Student: The target is an O-methyltransferase domain-containing protein from Camellia sinensis: MGSDSRMMSLVVRDCGALFGGLNSLVDVGGGTGINARIISEAFPGIKCTVFDLPHVVENLPEEKNLNYVGGNMFKSFPSADAIFFKCVLHNWSDENCVKILKRCREAIPSKEDGGKVIIIDMVVDGDRDEHDITETKLVFDILMMVLVTGRERSEKEWEKIFLEAGFSHYKITPIFGLRSLIEIYP

The starting minibinder is: LSLAARALDVIAQMVGGTEDGVRDVVYGYVERYRAMLEAYEDFDPDEFQEILDAADALIDEYFS

Computed backbone of the complex, before any changes:
């Protein structure tokens, strides 16, 4: 949790243009709202919704520009300008990622109206993975990716998922070791 | 070395290098994944068995 929050703080600071023009954002799997709070405090014009399983978000109090919605990401998402996945999709097979992203496409505006999905996840390219693997969450994330997908997801594997889900453009920016910032547009 | 082998290195250091210790940790991760599948109503016993088999194969290869 701590390293994920530090990563989110750096993304907000160094990649702030990513959030430009957004009035609303859904933080998928956002739990008790740590990362969404970082976003809403840095960008007060963005209303952040934490979207997680009902029991995770039940009885969490609303805050300024931060609310909680319980649901199932395979069924639907709350509507927003952007949907944000931080370290979520590596847990899911290609087929399930496509299902999830199709539901996202239904919940955001067109690309021309500013709709996008933002993903922070592992993108393996072999040459930049000199990062020391000592963080317990990263060990868990690596193992789940390999066991669930049968492979290490490179840009090519991610691209297949995005295209099949109906997203026309994407941009990948390395941020820390194995993890990259991925923007995809309908 | 694969990223999975490097991750298993970290686990092995935590448990004193034993195959049983590594297997126990990996099985614990897989059981957390099972709980997630059940929470999203996406659990399939046959698909989950494939993940367990993959975990065993990965650990067996690491210690071979």
């Amino acid at each position: 949790m701590g390293s994920d929050s530090r990563m989110m703080s750096l993304v907000v600071r160094d990649c702030g243009a990513l959030f430009g023009g957004l009035n609303s954002l859904v933080d998928v799997g956002g739990g008790t709202g740590i990362n969404a709070r970082i976003i809403s405090e840095a960008f007060p014009g963005i209303k952040c919704t934490v979207f997680d399983l009902p029991h995770v978000v039940e009885n969490l109090p609303e805050e300024k520009n931060l609310n909680y919605v319980g649901g199932n990401m395979f069924k639907s998402f709350p509507s927003a300008d952007a949907i944000f996945f931080k370290c979520v999709l590596h847990n899911w097979s290609d087929e399930n990622c496509v299902k999830i992203l199709k539901r996202c496409r239904e919940a955001i505006p067109s690309k021309e109206d500013g709709g996008k999905v933002i993903i922070i996840d592992m993108v393996v390219d072999g040459d930049r993975d000199e990062h020391d693997i000592t963080e317990t969450k990263l060990v868990f994330d690596i193992l789940m990716m390999v066991l669930v997908t049968g492979r290490e997801r490179s840009e090519k594997e991610w691209e297949k998922i995005f295209l099949e889900a109906g997203f026309s453009h994407y941009k990948i920016t390395p941020i820390f070791g194995l993890r990259s910032l991925i923007e995809i547009y309908p | 070395l694969s990223l999975a082998a490097r991750a298993l290195d970290v686990i092995a250091q935590m448990v004193g290098g034993t195959e049983d210790g590594v297997r126990d940790v990996v099985y614990g991760y897989v059981e957390r994944y099972r709980a997630m599948l059940e929470a999203y109503e996406d659990f399939d016993p046959d698909e989950f068995q494939e993940i367990l088999d993959a975990a065993d194969a990965l650990i067996d290869e690491y210690f071979s």

Tutor: All structures and outcomes here come from computation rather than experiment.

Student: Suppose someone swaps L3K into the binder. Is that an upgrade for binding?

Tutor: No, a large predicted downgrade. L3, in helix 1, rests against the target's V124, E152 and L178 and makes a backbone hydrogen bond to E152. The mutant has no reliable bound structure. Lysine's charge probably suits this partly greasy patch poorly, despite the nearby glutamate.

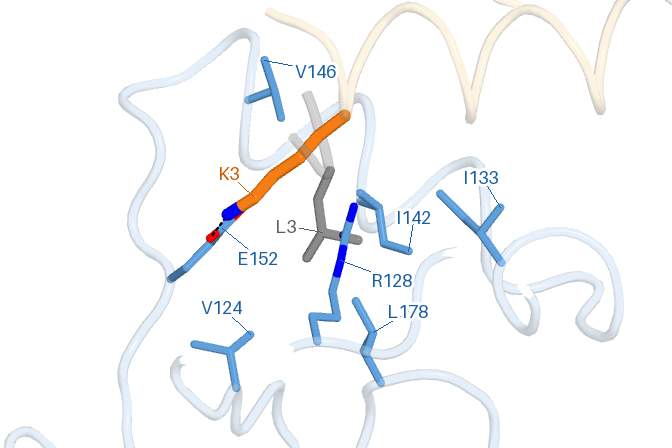
L3K near target V124, E152 and L178, with the old side chain gray, the new one orange and target residues blue. These views use one predicted model apiece and draw its polar contacts as dashes; some don't hold up in repeat predictions, and the text doesn't count them.

Student: Is V30Y neutral as far as binding goes?

Tutor: No, it's predicted to be very detrimental. V30, in helix 2, only grazes target L147, and with tyrosine the binder cannot be placed with confidence. There may be no room for a large ring.

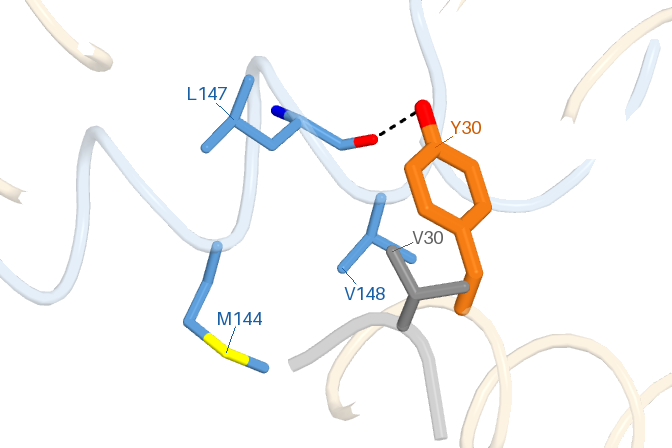
V30Y beside target M144, L147 and V148.

Student: How does V25F/R32G fare against the current lead?

Tutor: Far worse, by prediction. In helix 2, V25 has no consistent target contact, while R32 lies against target F140. The mutant yields no trustworthy complex. Glycine could loosen the helix or phenylalanine could crowd its neighbours, but their effects can't be separated.

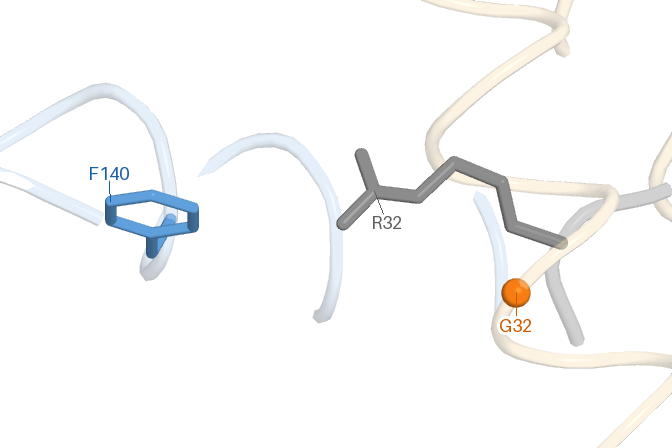
R32G beside target F140.

Student: In what direction, if any, does A7L move binding?

Tutor: Sharply downward in the predictions, so the starting design remains the current lead. A7, in helix 1, nestles among target V139, I142 and L143. Leucine leaves the binding mode uncertain, which suggests that this hydrophobic spot fits only a small side chain.

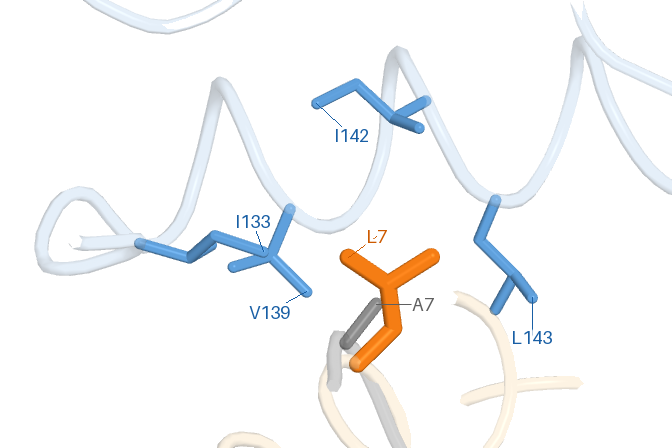
A7L among target V139, I142 and L143.

Student: Suppose R32I goes in. Is that an upgrade?

Tutor: Yes, a predicted upgrade, and this mutant becomes the current lead. Arginine leans on target F140, whereas isoleucine makes no lasting target contact, so the contacts don't explain the gain.

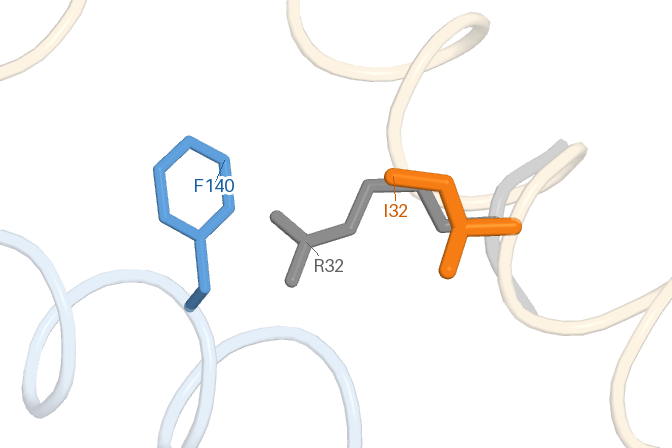
R32I beside target F140.

Student: Is Y29M a neutral change?

Tutor: No, it's predicted to be highly beneficial, and it joins R32I in the current lead. Just before this mutation, Y29 in helix 2 contacts only target F140. Methionine reaches F140, L143 and M144, and the binder's M14 also gains contact with target T136. A flexible, nonpolar chain probably follows this hydrophobic surface better than a rigid ring.

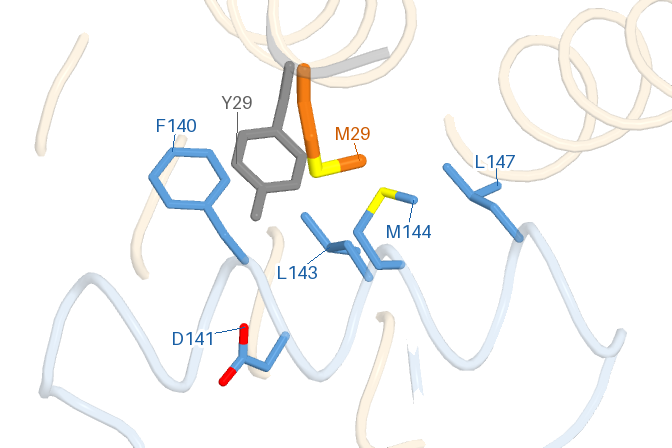
Y29M near target F140, L143 and M144.

Student: How does I11L compare with the current lead?

Tutor: It's predicted to fare worse. I11, in helix 1, sits against target V139, while leucine only brushes V139, F140 and L143. The two side chains are the same size, so the position of the branch seems to matter.

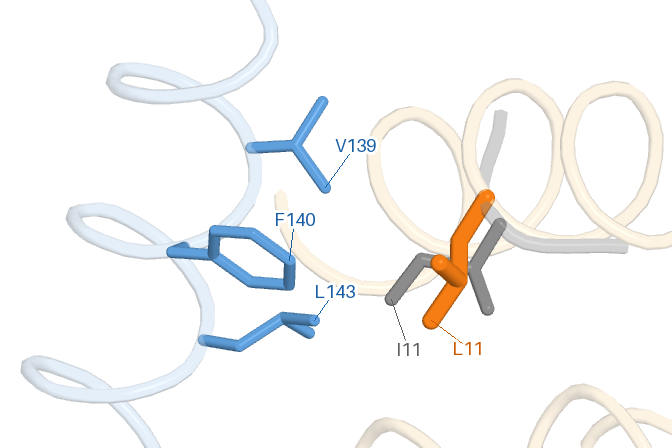
I11L near target V139, F140 and L143.

Student: Which way, if any, does D42L move binding?

Tutor: Predicted binding stays about where it is, and D42 is kept. This loop aspartate hydrogen-bonds to target N96, whereas leucine settles against target F74 and W92. The binder's I11 gains target F140 and L143, but its Y33 loses both hydrogen bond and packing with target N91, and its L37 leaves W92. The gains and losses plausibly cancel.

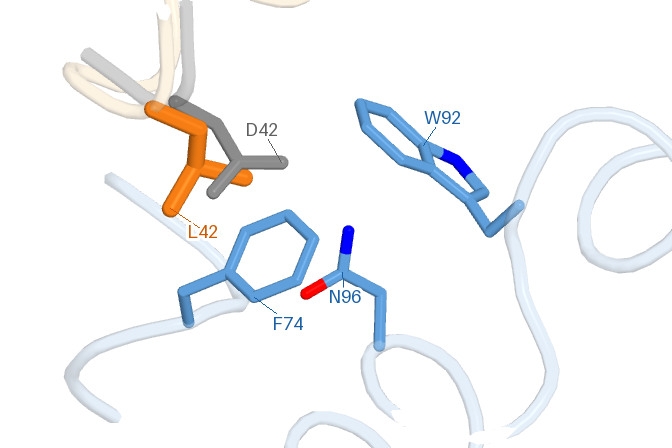
D42L near target F74, W92 and N96.

Student: Would swapping in A7W/D42N be an upgrade?

Tutor: No, a steep computed downgrade. In the current lead, A7 fits against target V139, I142 and L143, and D42 bonds to target N96. No dependable complex emerges for the mutant. Crowding by tryptophan would agree with A7L, though D42N may contribute.

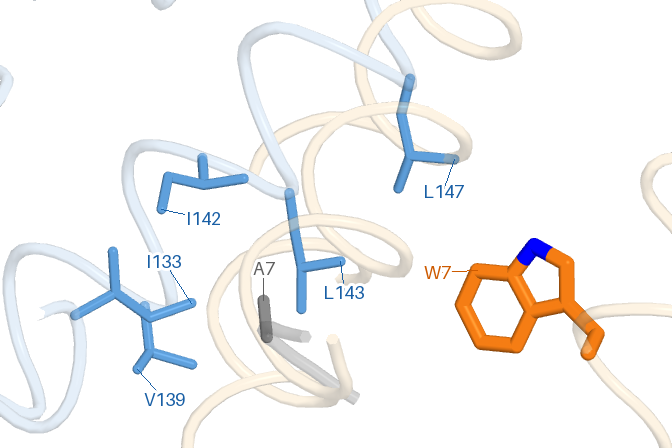
A7W laid onto the earlier design's pose, near target V139, I142 and L143.

Student: Is I51V neutral for binding?

Tutor: Yes, roughly neutral in the predictions, and I51 stays. Isoleucine, in helix 3, skims target L147 and V148, while valine rests on L147. The binder's I11 picks up target F140, but its Y33 loses contact with target N91 and M144, hydrogen bond included. It looks like another even trade.

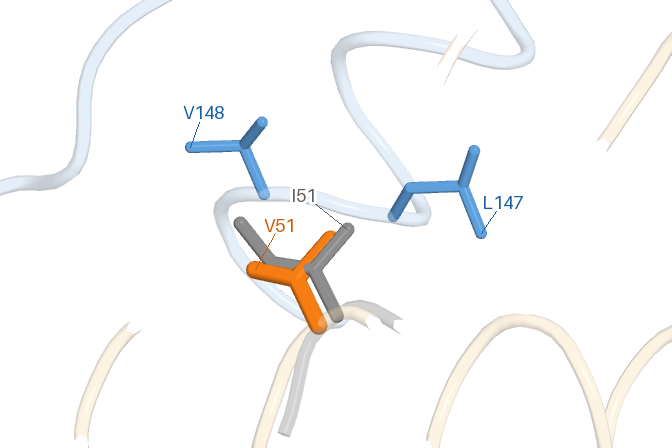
I51V beside target L147 and V148.

Student: How does I32D/A54R fare against the target?

Tutor: It's predicted to fare better, and both mutations enter the current lead. Position 32 has no stable target contact before or after. In helix 3, A54 hardly reaches target L147, but arginine lies along L147 and G150 and hydrogen-bonds to the L147 backbone. The binder's L3, I11 and I51 gain target R128, F140 and L147 respectively, while its A55 loses L147. Arginine's reach and hydrogen-bonding tip offer a plausible explanation, but neither mutation appears alone.

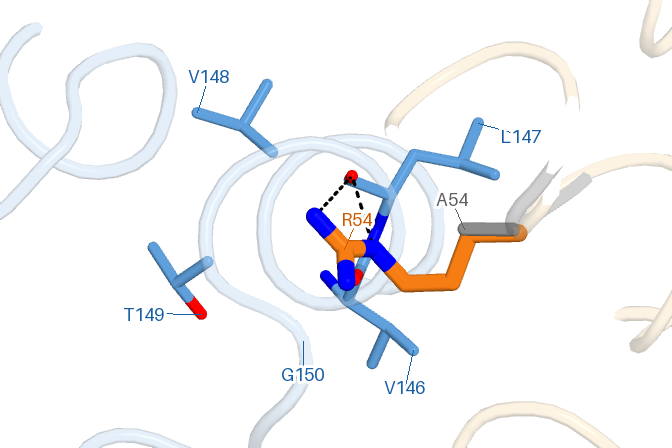
A54R near target L147 and G150.

Student: In what direction, if any, does M14S/R54Y take binding?

Tutor: Downward, as modelled. In helix 1, serine loses methionine's contact with target T136. Tyrosine at 54 touches target V146 and L147 but gives up G150 and the backbone hydrogen bond. The binder's A55 regains L147, yet its I51 loses target L147 and V148, and its L58 loses V146. Either mutation could be responsible, and neither is kept.

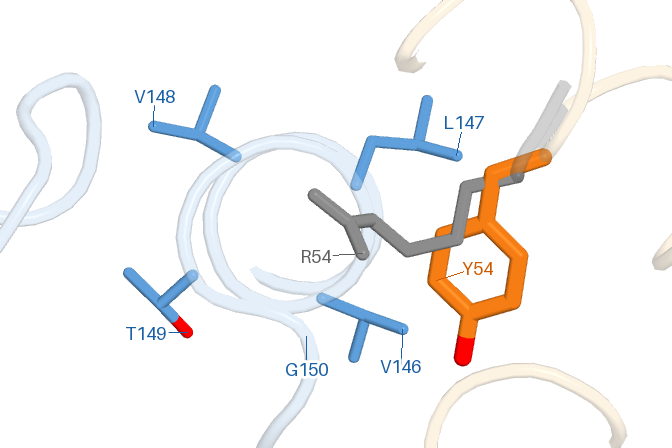
R54Y near target V146, L147 and G150.

Student: Suppose someone introduces M29V/I51K. Is that an upgrade?

Tutor: No, a severe predicted downgrade. M29 covers target F140, L143 and M144, and I51 covers target L147 and V148, while the mutant has no convincing bound arrangement. Valine may be too short, and lysine brings charge to a nonpolar patch, but their shares of the loss are unknown.

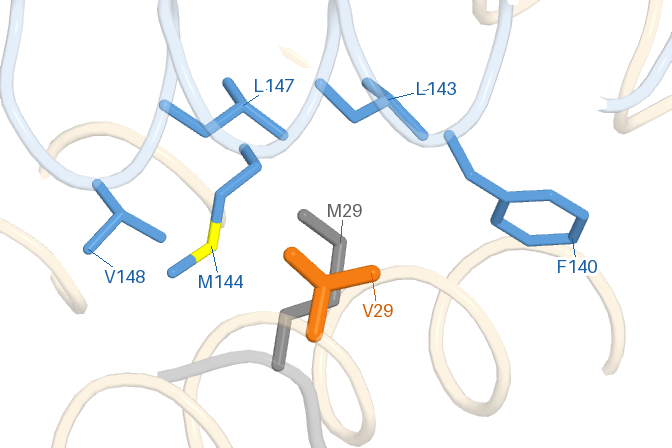
M29V near target F140, L143 and M144.

Student: Is A7F/A55Y neutral as far as binding goes?

Tutor: No, it's expected to be strongly detrimental. A7 is tucked against target V139, I142 and L143, and A55, in helix 3, just grazes target L147. With both enlarged, the binder's placement is unresolved. That again fits tight space at position 7, although A55Y could also hurt.

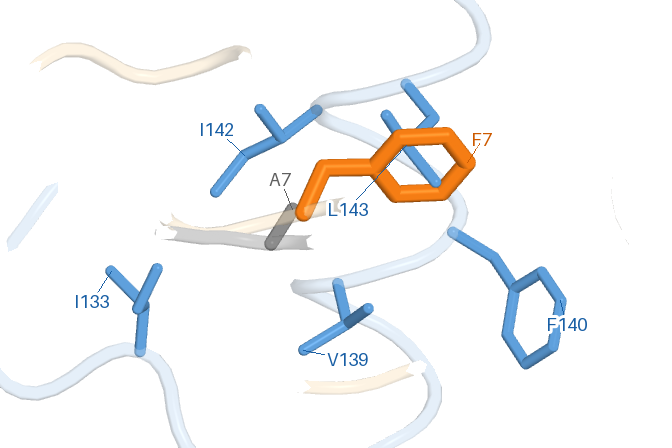
A7F laid onto the earlier design's pose, near target V139, I142 and L143.

Student: How does M29F fare compared with the current lead?

Tutor: Worse, in the predictions, so methionine stays. Phenylalanine keeps target F140 but loses L143 and M144. The binder's L58 also loses target V146 and L147, while its A55 gains L147. Phenylalanine resembles tyrosine here, which points to the ring's shape, more than the hydroxyl, as the likely drawback.

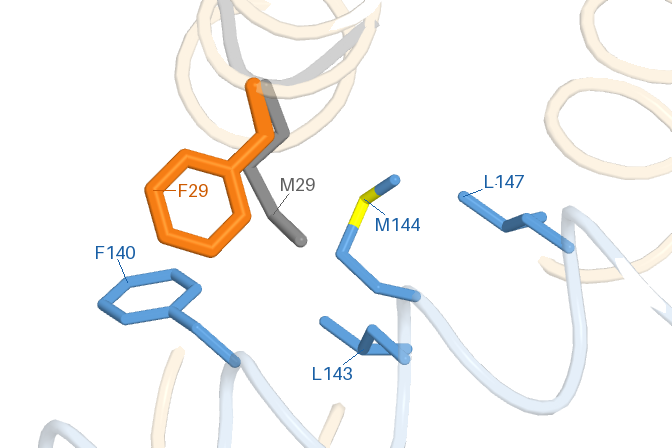
M29F near target F140, L143 and M144.

Student: Which design ranks highest overall?

Tutor: The one carrying Y29M/R32D/A54R relative to the start, with a confidently modelled interface and far better predicted binding: LSLAARALDVIAQMVGGTEDGVRDVVYGMVEDYRAMLEAYEDFDPDEFQEILDRADALIDEYFS

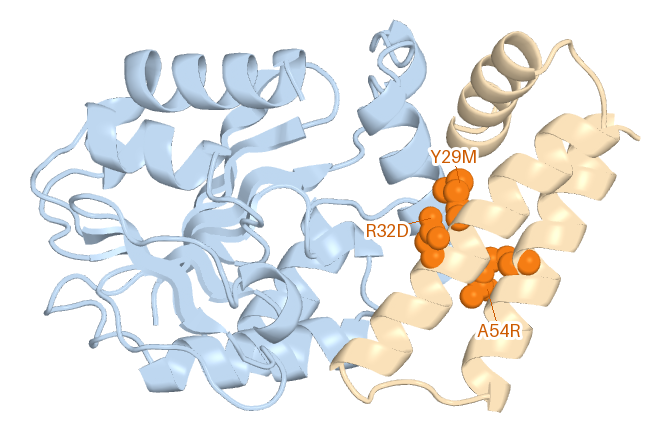
The whole final complex, with the target pale blue, the binder pale orange and the Y29M/R32D/A54R side chains as orange spheres.

Student: What does this target want from a binder?

Tutor: The predictions favor close nonpolar packing on the target's helical stretch from V139 to V148. On the binder, that means a small alanine at 7, isoleucine over leucine at 11, flexible methionine at 29, and isoleucine or valine at 51. Leucine at 3 and methionine at 14 extend the contact, and arginine at 54 reaches the target's backbone, though the evidence at 14 and 54 comes from paired mutations. Position 32 needs no target contact.

At a second patch, the binder's Y33, M36, L37 and Y40 gather around target N91 and W92, with Y40 also reaching target L53 and N72 through F74. The binder's E41 forms a salt bridge with target K75, and its D42 bonds to target N96, although leucine at 42 does about as well.

The predictions favor avoiding bulk at binder positions 7 and 30, aromatic rings at 29, and lysine at 3 and possibly 51. Even on this greasy surface, the shape of a side chain appears to matter alongside its hydrophobicity.